Designing a minibinder against a DUF6950 domain-containing protein from Haematobacter

Target sequence: MRIVMEVMGRKWEWGVSDCTASACDVFLRLHGIDLMGRYRGAYSTARQALRIQGPDYAAFCHAQAVKHGLAAKDEAEPGDIGLVEGRYGLSLAIAVSPQVWTGKTEGGFATANAAVMTWGVPCRN

Starting binder sequence: MSYEELVKETEELWDKLDEWKEKTGLLAAELEFGFIFAFNLLAKAEKGDKEAFEKAKEVVEELKEEAKELMQ

Here is the predicted structure of the unmutated complex.
Amino acid sequence: MRIVMEVMGRKWEWGVSDCTASACDVFLRLHGIDLMGRYRGAYSTARQALRIQGPDYAAFCHAQAVKHGLAAKDEAEPGDIGLVEGRYGLSLAIAVSPQVWTGKTEGGFATANAAVMTWGVPCRN
Amino acid sequence: MSYEELVKETEELWDKLDEWKEKTGLLAAELEFGFIFAFNLLAKAEKGDKEAFEKAKEVVEELKEEAKELMQ
């Protein structure tokens, strides 16, 4: 909760503290895994973000999650990263609980009660 | 309205938003997500997805209304 509040309380900035970058920064602080990787600092406008993510943001996110060793999950746990539906499609968010997903918005953050896709660090057992 | 007309209309509106952002220095992130969403629908429509085309028309109309409110 505290890490989510700190990261998502920043001012909006494409490529630094947008919804994708903010969710990835929370995940990095929780798990030590940098899902942004080479995309950190690679864009500064919405048009550039569109060019990077392509037409299927869910497929793009899944490819990045798998590349970094994450597992797709049916049930969320606190600290998982996932895609929530919003007014204009899918956005990355962090699970605070299975029923509370938090994502970065221009004015701060917003919550959703479920994710359509969830990824987390694989269970060792 | 044709696919080409919708794309042109959407591009022109996004250009106006970019000009407004440069002049004012203000943020418009939610509207910008809307444009990304619209162009992803238009990409599907180009490949023949008629449902995506109809949804794109709806989204662009919403963008027009929100852009008027923001840039007034």
């Amino acid at each position: 909760m505290r890490i989510v509040m700190e990261v998502m309380g920043r001012k909006w900035e494409w490529g630094v503290s947008d919804c994708t970058a903010s969710a990835c920064d929370v995940f990095l602080r929780l798990h030590g895994i940098d899902l942004m990787g080479r995309y950190r600092g690679a864009y500064s406008t919405a048009r550039q973000a569109l060019r990077i993510q392509g037409p299927d943001y869910a497929a793009f996110c899944h490819a990045q999650a798998v590349k970094h060793g994450l597992a797709a999950k049916d049930e969320a746990e606190p600290g998982d990263i996932g895609l929530v539906e919003g007014r204009y499609g899918l956005s990355l968010a962090i699970a605070v609980s299975p029923q509370v997903w938090t994502g970065k918005t221009e004015g701060g953050f917003a919550t959703a009660n479920a994710a359509v896709m969830t990824w987390g660090v694989p269970c060792r057992n | 309205m044709s696919y080409e007309e919708l794309v042109k209309e959407t591009e022109e509106l996004w250009d106006k938003l970019d000009e407004w952002k440069e002049k004012t220095g203000l943020l418009a992130a939610e509207l910008e997500f809307g444009f990304i969403f619209a162009f992803n629908l238009l990409a599907k429509a180009e490949k023949g997805d008629k449902e995506a085309f109809e949804k794109a028309k709806e989204v662009v109309e919403e963008l027009k209304e929100e852009a008027k409110e923001l840039m007034q």

Every structure and every statement about binding here comes from prediction, not from measurement.

The first variant, E32R, sent computed binding sharply down. In the starting design, E32 on the binder's second helix hydrogen-bonded to target W14 and lay against that residue and target A46. With arginine, no reliable pose emerged. A longer side chain of opposite charge probably could not replace glutamate as a hydrogen-bond acceptor.

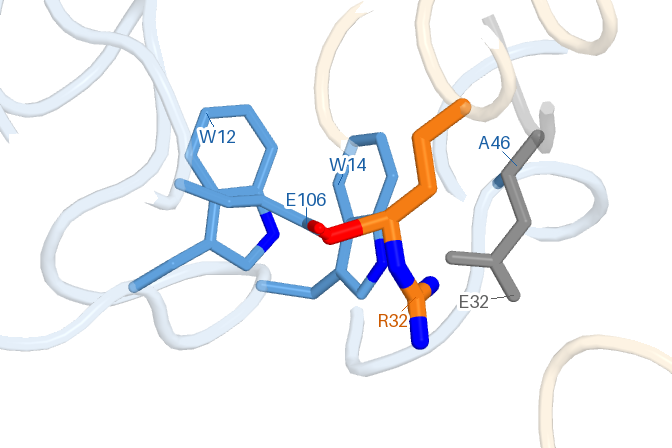
E32R is shown with the old side chain in gray, the new one in orange, and target W12, W14, A46 and E106 in blue. In every panel, a dashed line is a polar contact in that particular model; the text goes by what most predictions agree on, which may be fewer bonds.

E32L also decreased predicted affinity greatly, and the binder could not be placed with confidence. Leucine can pack against a tryptophan but has no polar atoms in its side chain, which suggests that the hydrogen bond to target W14 mattered.

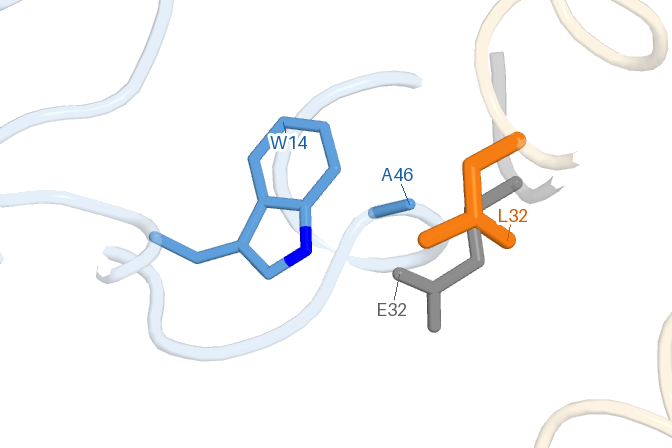
E32L is shown with target W14 and A46.

A29E underperformed in silico. Binder A29, early in the second helix, nestled against target W12 and E106 and hydrogen-bonded to E106 through its backbone. The variant's pose was uncertain, but glutamate plausibly crowded this spot and brought a negative charge close to another.

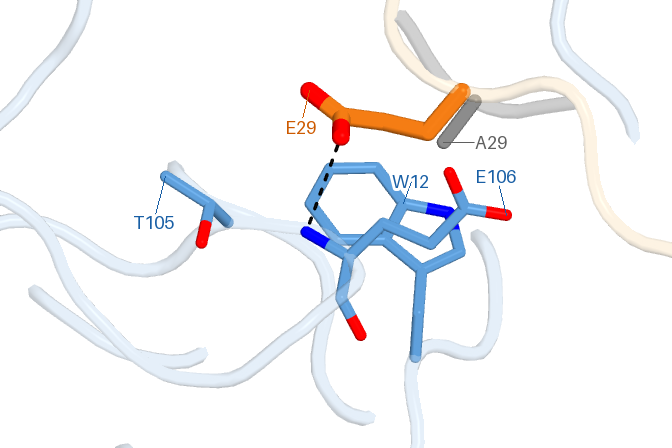
A29E is shown with target W12, T105 and E106.

With G34S, computed binding fell steeply. Binder G34, in the same helix, had only grazed target Y88, and the serine variant had no dependable pose. So slight a contact does not explain the loss, though there may have been no room for a side chain.

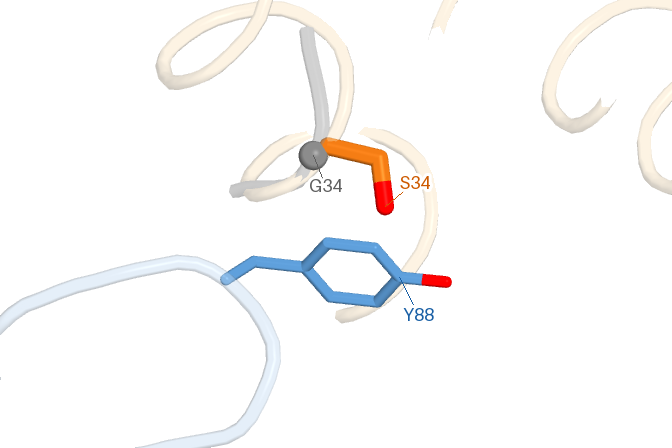
G34S is shown with target Y88.

Predicted affinity decreased greatly with I36Y. Binder I36 had rested on A46 and L50, a nonpolar patch on a target helix. Tyrosine left the binding mode unresolved, perhaps because its ring and hydroxyl were too bulky for a space that suited isoleucine.

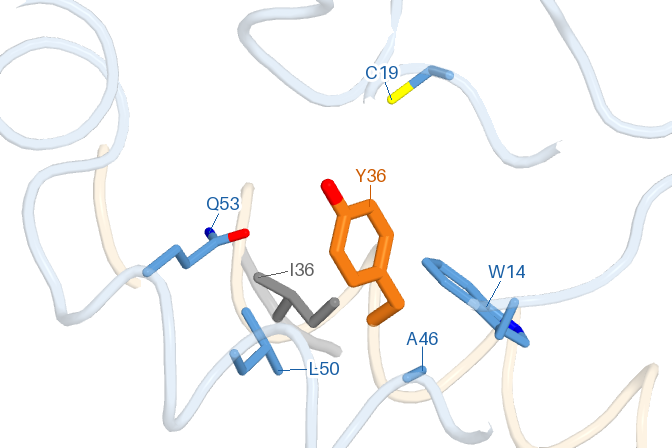
I36Y is shown with target W14, C19, A46, L50 and Q53.

E62G left computed binding about level, and the starting sequence remained the working design. E62, on the binder's third helix, had brushed target R87 and Y88, while glycine made no lasting contact. This side chain seemed to contribute little.

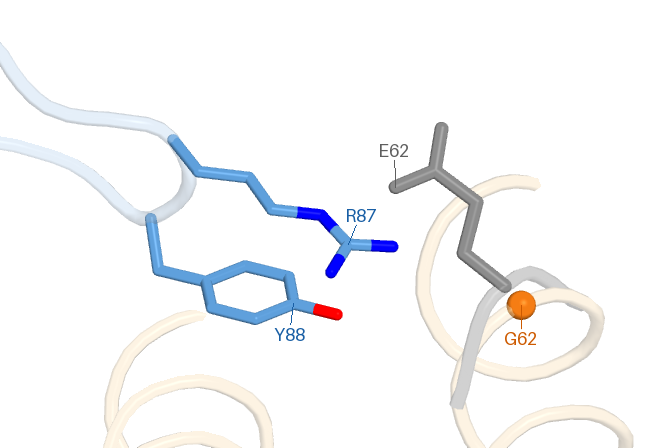
E62G is shown with target R87 and Y88.

L27F lowered predicted affinity. Binder L27 sat in the loop before the second helix, leaning on target E106. Phenylalanine gave no trustworthy pose. It kept the nonpolar character, so its larger, flatter shape may have been the difficulty.

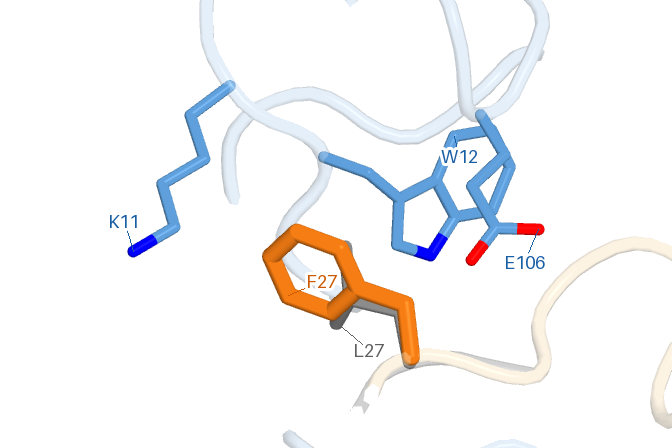
L27F is shown with target K11, W12 and E106.

F37I underperformed by a wide margin in silico. From the second helix, binder F37 had covered Y88 and G89 on a target strand, and with isoleucine the complex became uncertain. Glycine leaves the backbone exposed, offering a surface that a flat ring may cover better than a short, branched side chain.

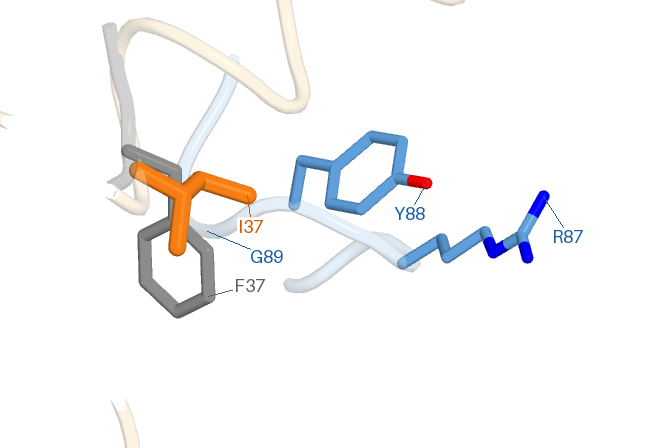
F37I, laid onto the earlier design's pose, is shown with target R87, Y88 and G89.

Computed binding dropped heavily with N40F. Binder N40, farther along the second helix, had touched P55 in a target loop. Although aromatic rings often pack well on proline, this variant produced no convincing pose. A rigid, wholly nonpolar group may have fitted the site poorly.

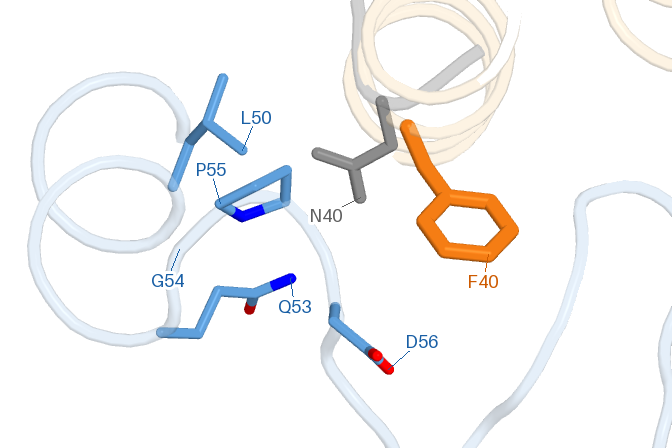
N40F is shown with target L50, Q53, G54, P55 and D56.

E32M brought another large decrease in predicted affinity, again without a reliable pose. Methionine is flexible and has roughly the reach of glutamate, but it accepts hydrogen bonds poorly. Filling the space beside target W14 and A46 was apparently not enough.

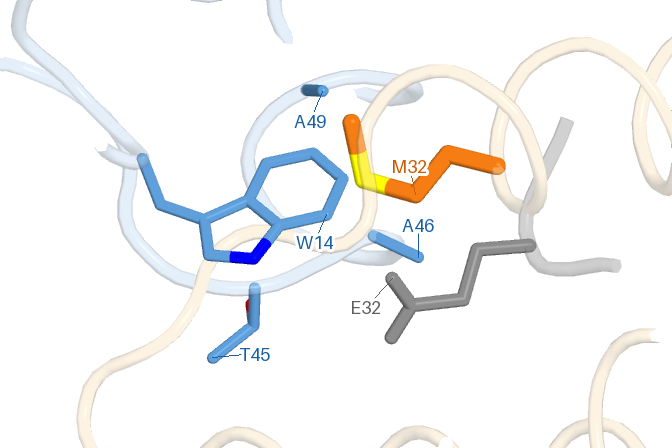
E32M is shown with target W14, T45, A46 and A49.

For F37L, computed binding went far down. The binder's placement was doubtful once the ring over target Y88 and G89 was gone. With both leucine and isoleucine falling short, the position seemed to need aromatic shape as well as hydrophobicity.

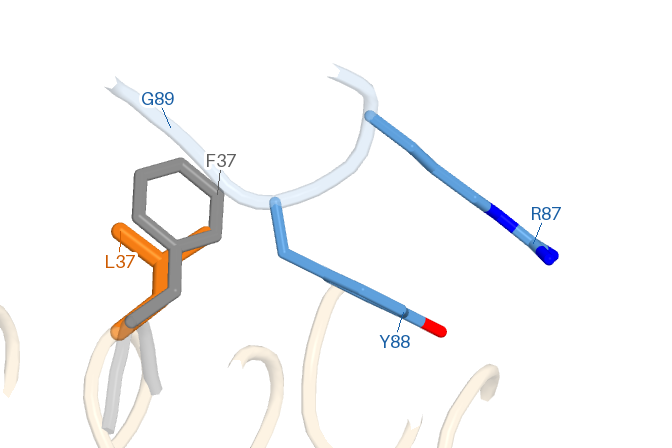
F37L is shown with target R87, Y88 and G89.

F33I strongly outperformed the starting sequence in silico and became the working design. Binder F33, in the second helix, had contacted target W12, W14, C19 and Y88. Isoleucine kept only the two tryptophans, while binder I36 gained a contact with target W14. The smaller side chain may have let the helix settle more snugly, an example of how touching fewer residues can accompany a better predicted fit.

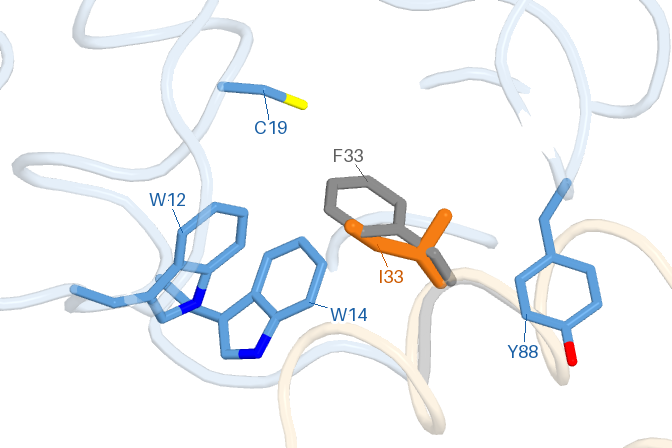
F33I is shown with target W12, W14, C19 and Y88.

Made on that new background, F37Y left predicted affinity essentially unchanged and was not kept. Tyrosine lay on target Y88 and G89 just as phenylalanine had, and its hydroxyl added no new contact. This supported the inference that the ring was what counted.

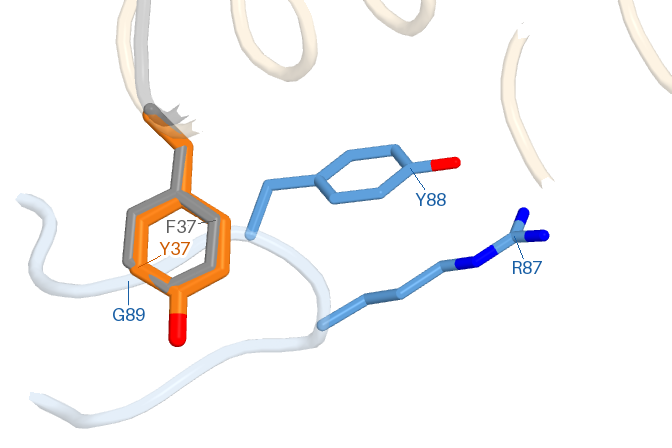
F37Y is shown with target R87, Y88 and G89.

L27T drove computed binding down sharply. In the working design, binder L27 packed against target K11 and E106. Threonine gave up that packing and formed a hydrogen bond to E106. Charged side chains have nonpolar stems, and covering them was probably worth more than a hydrogen bond that had to compete with water. Together with L27F, this suggested a need for both leucine's size and its nonpolar character.

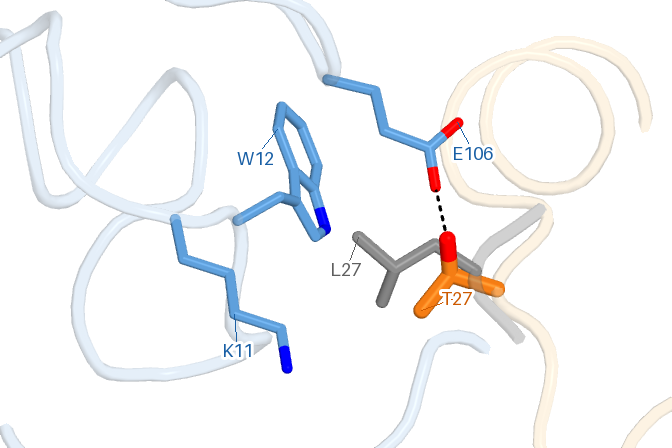
L27T is shown with target K11, W12 and E106.

E32F greatly underperformed the working design in silico and yielded no credible pose. An aromatic ring evidently could not stand in for glutamate beside target W14 and A46. Like arginine, leucine and methionine, it lacked a good acceptor for the hydrogen bond, the simplest explanation for all these losses.

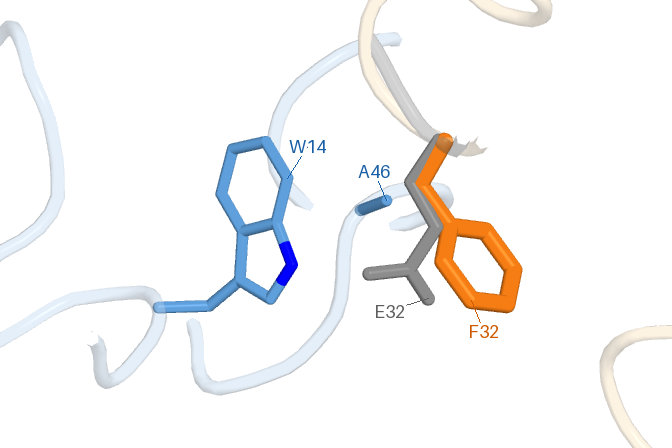
E32F, laid onto the earlier design's pose, is shown with target W14 and A46.

With N40R, predicted affinity increased greatly, and the change joined F33I in the working design. Asparagine had reached only target P55. Arginine lay along target L50, P55 and Y57 and hydrogen-bonded to Q53 and the backbone of G54. Elsewhere, binder E30 gained a backbone hydrogen bond to target E106. Arginine's flexible stem and polar tip probably suited this mixed surface in a way that phenylalanine could not.

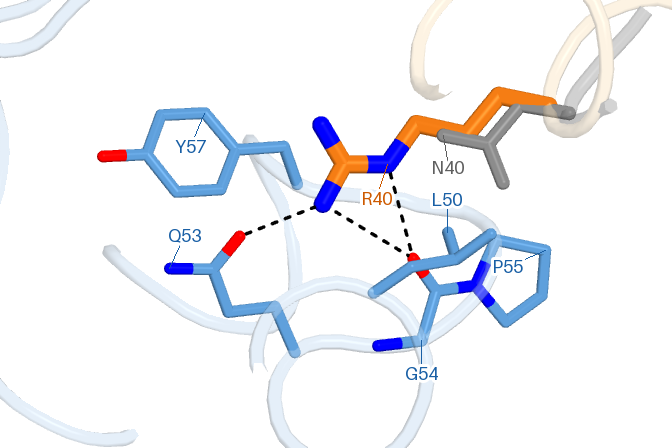
N40R is shown with target L50, Q53, G54, P55 and Y57.

E30D made little difference to computed binding and was not carried forward. Binder E30, near the start of the second helix, held target E106 through its backbone. Aspartate kept that bond and added one to the backbone of E106, but also placed its negative charge near that glutamate. The two effects may have cancelled.

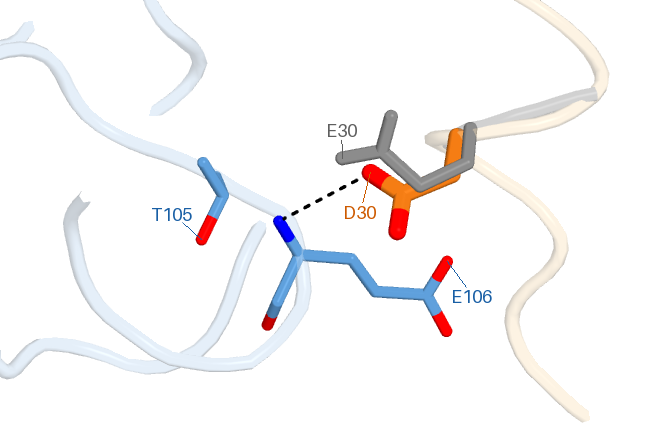
E30D is shown with target T105 and E106.

The best design overall was F33I+N40R, which far outperformed the start in silico and had a confidently predicted interface.

Its sequence was: MSYEELVKETEELWDKLDEWKEKTGLLAAELEIGFIFAFRLLAKAEKGDKEAFEKAKEVVEELKEEAKELMQ

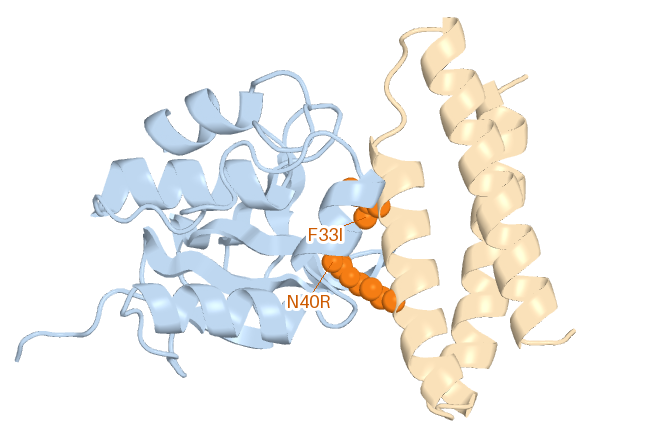
The whole final complex is shown with the target in pale blue, the binder in pale orange, and the side chains that differ from the start as orange spheres.

For this target, the predictions favored an interface carried mainly by the binder's second helix. They favored glutamate at binder position 32 to hydrogen-bond with target W14, isoleucine at 33 against target W12 and W14, and isoleucine at 36 against target W14, A46 and L50. Position 37 called for an aromatic ring, phenylalanine or tyrosine, over target Y88 and G89. Position 40 did best with arginine, which combined packing and hydrogen bonds across the target stretch from L50 to Y57. Alanine at 29, glycine at 34 and leucine at loop position 27 each beat the alternatives tried.

Other modelled contacts were never tested by a change. Binder D15 and D18 formed salt bridges with target R47, as did binder E66 with target R87. Binder W14 rested on target A46, R47 and L50, binder F39 on target L50, and binder V59 and L63 on target Y88.

The predictions argued against arginine or nonpolar side chains at binder position 32, larger residues at 29 and 34, aromatic rings at 27, 33, 36 and 40, threonine at 27, and leucine or isoleucine at 37. Glycine at 62 and aspartate at 30 were tolerated but offered no predicted gain.